User: How can an antibody grip a surface where small hydrophobic patches lie among charged and polar side chains? That is the problem at this largely helical site on 5'-methylthioadenosine phosphorylase from Alphaproteobacteria.

Target: MKRLIFALAATLTTGTAAADGFVMGAGRWTCEQVLTIAAQAEGSEFEQLAGWLMGFWSHATFQRETRFIDIVEDVGGRGIFDATMGECQRAPGDTQLYIVSRSMIENTK

Starting Fv: VH: QVKLQQSGAEFVKAGASVKLSCKTSGYTSTPYFMHWVKQSPGQGLEWIGEIITSSGTTNYNQKFKGKATLTVDKSSSTAYMHLNSLTSEDSAVYYCTSLFAHSPSWGQGTTVTVSS VL: DIELTQSPLSLPVSLGDQASISCTSSQSLLFGGDFSYLHWYLQKPGQSPKLLIYTESRRASGVPDRFSGSGSGTDFTLKISRVEAADLGIYFCSQSFSDVYTFGGGTKLEIK

In silico complex, binder last:
């Protein structure tokens, strides 16, 4: 399975950091926690993780251009989940999930 | 802490196949990703590929496509690597590893010796 | 694939010396200005590799502070401030920037 190519190729570009956000739920979990929960593949924390990711990316599609929407539709929820776990395994274990997810969205073009 | 127990040494003839195993032991669940690494004589390391242990989805180093096949048996928490059509170039130590950036576990290694 | 070139291939030292090992990447390993995805492992004789440093400069659990990592996105250095007998073995750098992981060729730290 191929990873989101643009996430790697576009890591040299940063998104704007002008506005602050507020993150709730699984987005505040660390990549170490996220990978542990994902490996269990069941339970309320797993469901919260999957739901948070799908919700976060769903919201991004309302903010972005048609090409982005088409990519998200093609990859699907499972593809986004697996790609996010791949990014988390490479990130430092204390990196929060929302940081990884925001970076993936910003680099998906 | 995840502990990875690998199968014993393999002494095989060129052209044969082997199936190596890597079992997660202890109280922790199998890692989300399991990776395999080859260490050749002279101690070079090459990443072979990874498998998602819950789904069996794989990603291979192009060099090892057609040579290695990764599988997992979820019920026994055991990952497998099948190496086909062995040649002397396949003689190496093979590791399974969780290969996390922050806290990887490595198996003890399985030596494969291929004779002509 | 991202190529990692280590030098020296062999580094003879006396106990108590400082040692310095280099790893150069064929492309930048810097993720978003935050982390360089370059790691250091030590493999002692008869053992599997053990992580020392991850993401350029973070020490793995239990690794003494005489080990330090630094770098510049493509050029990375591992330093050992006072070499002990337990530090002898082969040091590998590795990268996780891409989904095809690669390793340096190794540096053998050995007694003169």

Expert: It has to cover those patches while finding partners for any polar groups it shields from water. All structures and binding effects here are computed, not measured. Numbering is sequential along each chain and follows no antibody scheme. Each mutant is compared with the baseline, the best design so far.

User: Quick sanity check on VH T57A: gain, loss, or wash?

Expert: A predicted wash. Neither threonine nor alanine keeps a target contact at this CDR-H2 position, so the hydroxyl seems dispensable. The baseline stays.

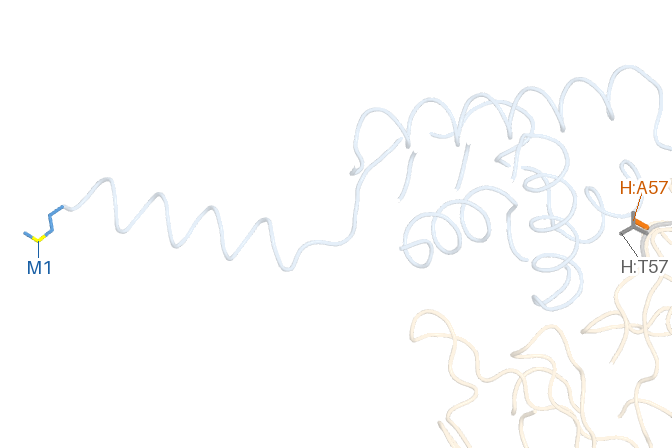
VH T57A near target M1, with the old side chain gray, the new one orange and the target blue. Here and below, any dashes link polar atoms that lie close in one sampled model; the text follows the consensus of the predictions, so the two can differ.

User: Up, down, or flat: binding after VH T58G?

Expert: Flat in the prediction, so it is not kept. This neighbor also has no lasting hold on the target, with or without its side chain.

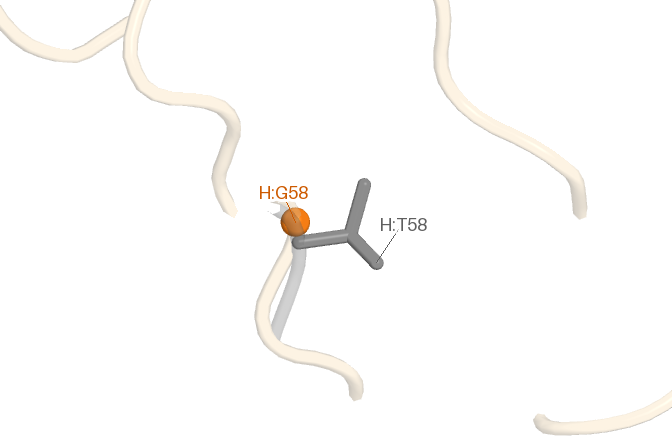
VH T58G, with no target residue close enough to draw.

User: Is VH I52Y likely to harm binding?

Expert: Yes, a large loss is predicted. Both residues lie against target D82, but the pose shifts, and VH A101 loses its backbone hydrogen bond to target Q89. The bulkier ring probably cannot fit without displacing the binder.

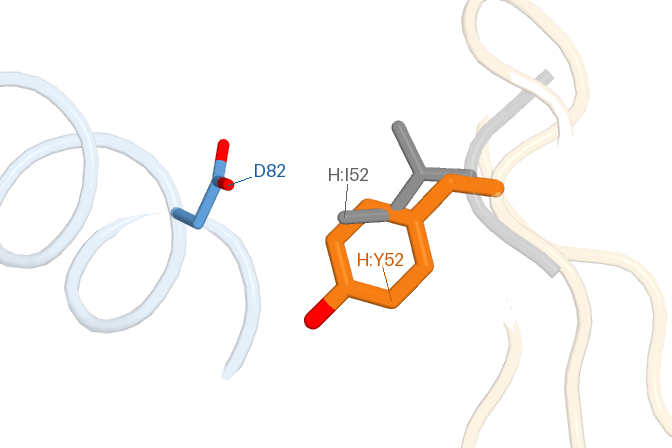
VH I52Y beside target D82.

User: Is the VH S98I/VL G32S mutant a weaker or stronger partner?

Expert: Stronger, the prediction suggests, and it becomes the baseline. VH position 98 gives up a faint contact with target Q89, while VL position 32 goes from grazing target T11 to grazing target S103. Such small changes do not explain the gain, and neither mutation can take the credit alone.

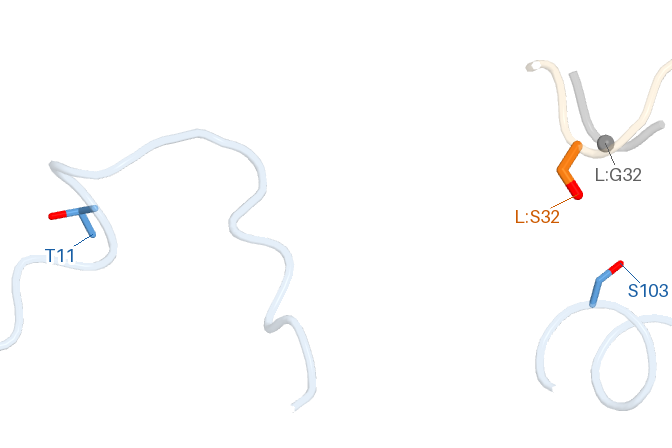
VL G32S with target T11 and S103.

User: Gain, loss, or wash for VL S36T?

Expert: A predicted gain, and it joins the baseline. Neither residue holds the target directly, but their CDR-L1 neighbors engage: VL F31 meets target N107, VL S32 hydrogen-bonds to it, and VL D34 hydrogen-bonds to target S103. The branched threonine may help position the loop.

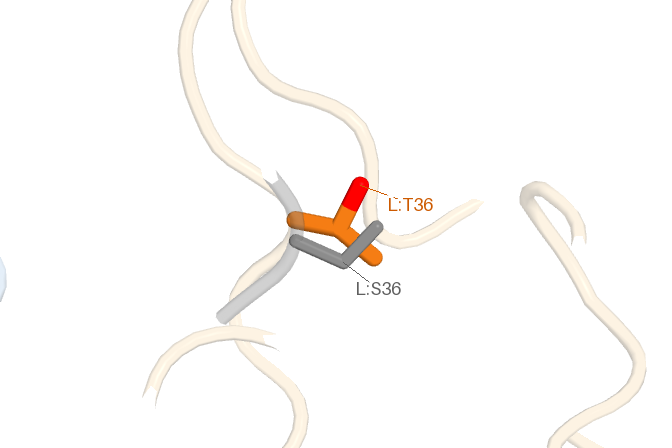
VL S36T, with no target residue within drawing range.

User: Does binding go up, down, or stay flat after VH A101G/VL T55G?

Expert: Far down, by prediction. VH A101 pairs its backbone with that of target Q89 and rests against target R90, whereas glycine only skims Q89. VL position 55 loses its contact with target P92. Glycine removes packing surface and may loosen both loops, though their shares cannot be separated.

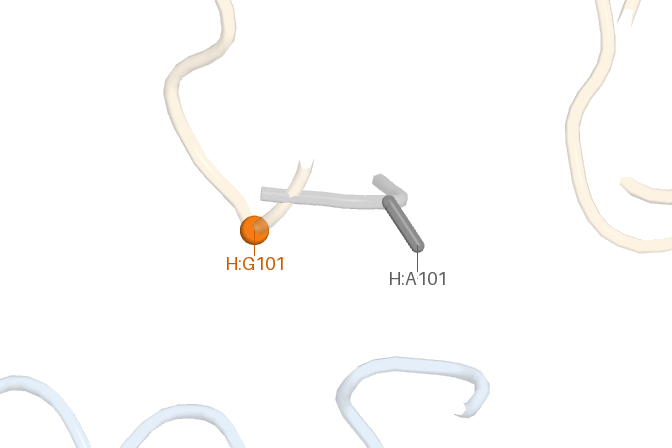
VH A101G, with the old binder laid onto the new pose.

User: Is VL F31L/Y101L likely to be harmful?

Expert: No, it is predicted to be neutral, and the baseline stands. VL L31 only brushes target S103 and N107, which the phenylalanine covers, and VL L101 cannot make the tyrosine's hydrogen bond to target Q89. The contacts leave this tolerance unexplained.

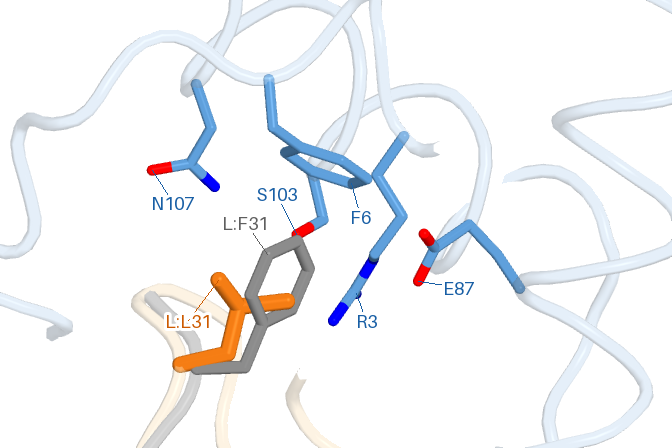
VL F31L with target R3, F6, E87, S103 and N107, the old binder laid onto the new pose.

User: Does VL F31L/Y37W make a weaker or stronger partner?

Expert: Much weaker, as modelled. VL L31 keeps target N107 but loses S103, and VL W37 adds target A91 to the tyrosine's contact with R90. Meanwhile, VL D99 loses its salt bridge to that arginine. Since VL F31L is tolerated in the previous pair, crowding by tryptophan is plausible, but it is not tested alone.

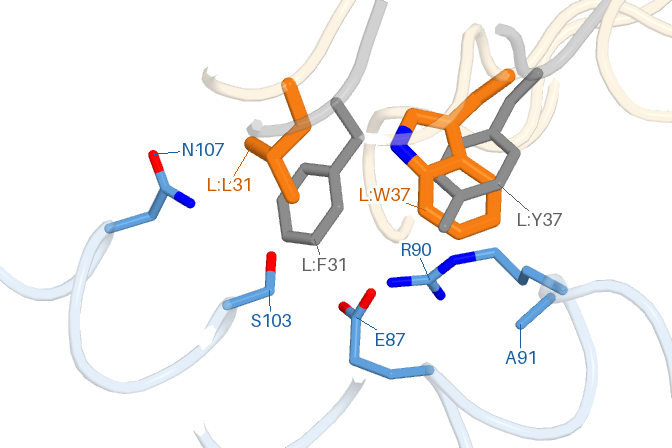
VL F31L/Y37W with target E87, R90, A91, S103 and N107.

User: Quick check on VH L99Y/VL S96F: gain, loss, or wash?

Expert: A predicted loss. VH position 99 grazes target Q89 either way. VL F96 keeps the serine's packing and backbone hydrogen bond with target R90 and adds contact with Q89. The contacts give no clear cause, although extra rings may suit this polar spot poorly.

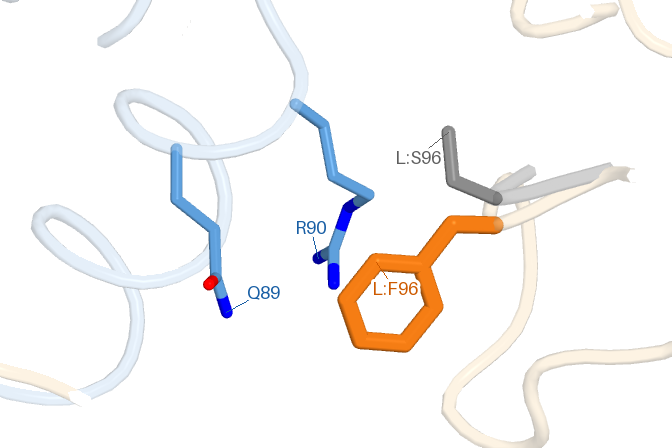
VL S96F beside target Q89 and R90.

User: Up, down, or flat after VH T30N/Y32F?

Expert: Computed binding is flat, so neither is kept. VH position 30 stays at the fringe of target A39. VH F32 loses the tyrosine's hydrogen bond to target D82 but still covers target A38, A39, F81 and M85. On this hydrophobic patch, the ring seems to matter more than the hydroxyl.

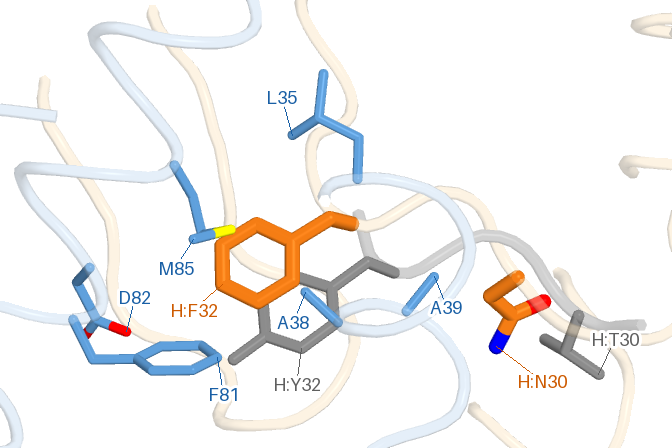
VH T30N/Y32F with target L35, A38, A39, F81, D82 and M85.

User: Is VL R58F likely to hurt binding?

Expert: Yes, harm is predicted. The arginine lies against target P92, while phenylalanine finds no lasting contact. A long, flexible, charged side chain may better suit this target loop, which also carries the acidic D94.

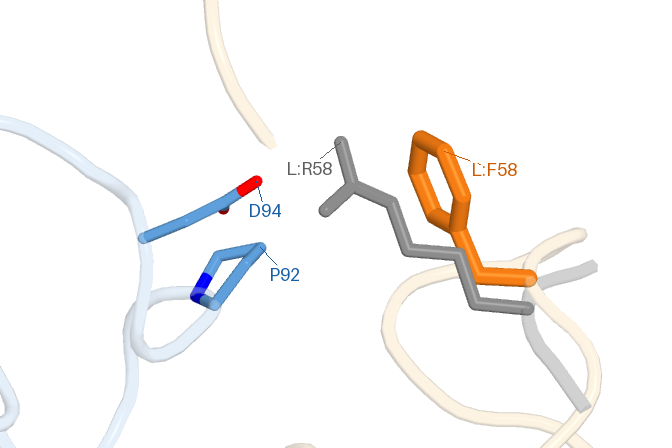
VL R58F with target P92 and D94.

User: Is the VL D99K mutant weaker or stronger?

Expert: Weaker, according to the prediction. The aspartate forms a salt bridge with target R90, and lysine makes no stable contact in its place. Reversing the charge probably trades attraction for repulsion.

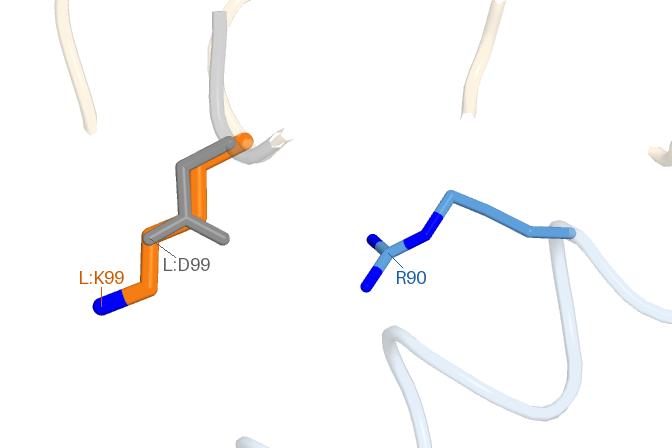
VL D99K with target R90.

User: What about VH Y32D/VL F35H: gain, loss, or wash?

Expert: A large predicted loss. VH D32 keeps only target A39, giving up A38, F81, M85 and the hydrogen bond to D82. VL H35 stays on target P92 and swaps packing against T95 for a hydrogen bond. Replacing a ring with a charge on the hydrophobic patch is the likelier cause, though the pairing leaves that unproven.

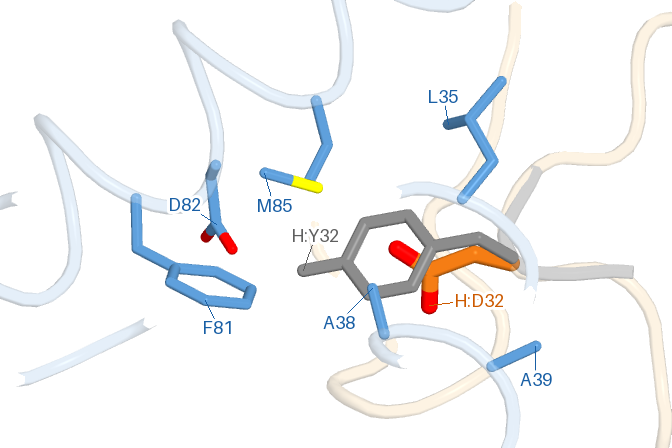
VH Y32D with target L35, A38, A39, F81, D82 and M85.

User: Up, down, or flat: binding after VH F100N/VL G33N?

Expert: Up, as predicted, and both enter the baseline. VH F100 leans on target L35, whereas asparagine only skims L35 and Q89. VL N33 just reaches target S103, which glycine does not. Elsewhere, VH H102 gains contact with target E32, while VL F31 and D34 let go of target S103. This mixed exchange does not clearly explain the gain or single out either mutation.

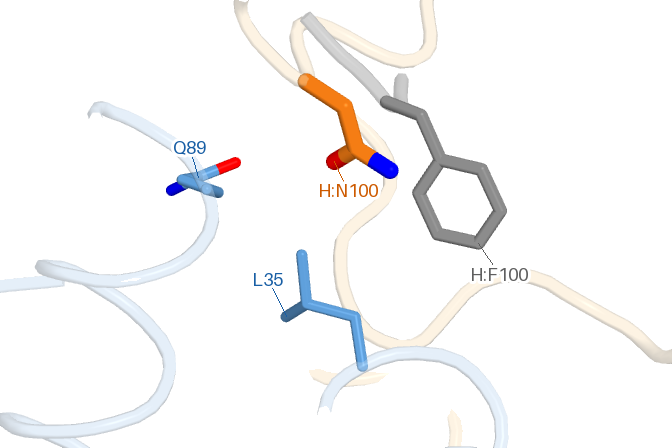
VH F100N with target L35 and Q89.

User: Is VH H35F/VL D99Q likely to be harmful?

Expert: Yes, severe harm is expected. Phenylalanine touches target Q89 but cannot replace the histidine's hydrogen bond, and VH E50 loses its bond to Q89 too. In this baseline, VL D99 lies against target K2 and R3 and bonds to the R3 backbone, all of which glutamine loses. Either disruption could contribute.

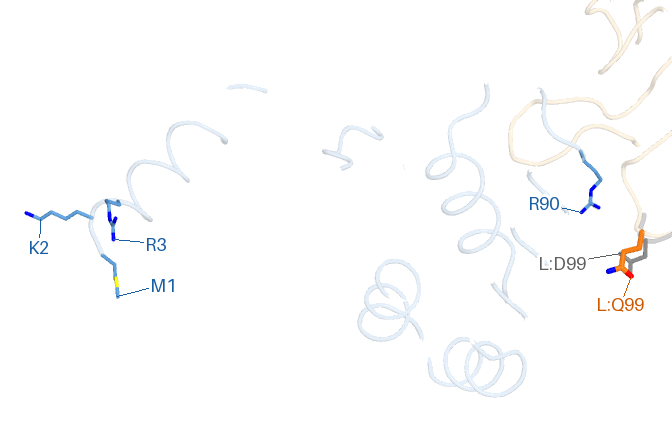
VL D99Q with target M1, K2, R3 and R90.

User: Which design comes out best overall?

Expert: The one carrying VH S98I/F100N and VL G32S/G33N/S36T. Its predicted binding is far better than the starting design's, and its interface is modelled with confidence.

Final Fv: VH: QVKLQQSGAEFVKAGASVKLSCKTSGYTSTPYFMHWVKQSPGQGLEWIGEIITSSGTTNYNQKFKGKATLTVDKSSSTAYMHLNSLTSEDSAVYYCTILNAHSPSWGQGTTVTVSS VL: DIELTQSPLSLPVSLGDQASISCTSSQSLLFSNDFTYLHWYLQKPGQSPKLLIYTESRRASGVPDRFSGSGSGTDFTLKISRVEAADLGIYFCSQSFSDVYTFGGGTKLEIK

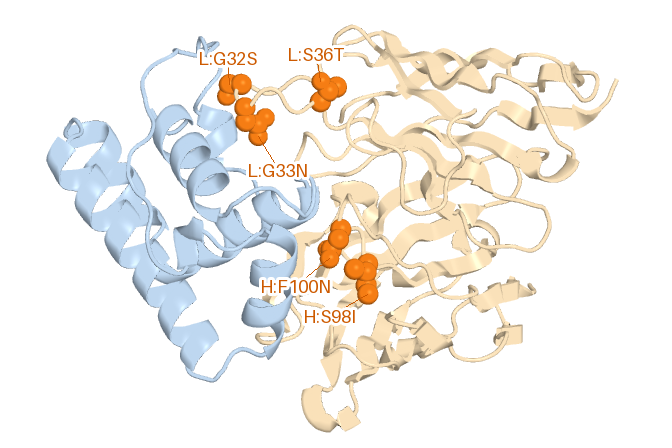
The final complex, with the target pale blue, the binder pale orange and the mutated side chains as orange spheres.

User: So what does this target want from a binder?

Expert: The predictions favor polar partners around target Q89: the side chains of VH H35 and E50, and the backbone of VH A101. Next door, VL Y37 and the small VL S96 hold target R90.

They also favor covering the nonpolar surfaces. An aromatic ring at VH position 32 suits target A38, A39, F81 and M85, with VH F33 alongside, while VL F35, Y54, T55 and R58 surround target P92. An acid at VL position 99 suits the target's nearby basic residues. Every improving mutant includes a modest polar side chain added in CDR-L1, although only VL S36T is tested alone.

The predictions argue against a bulky ring at VH position 52, phenylalanine at VL position 58 and a positive charge at VL position 99. Less certainly, because the evidence comes from pairs, they discourage glycine at contact positions, a charge on the hydrophobic patch, and larger or less polar rings around target Q89 and R90.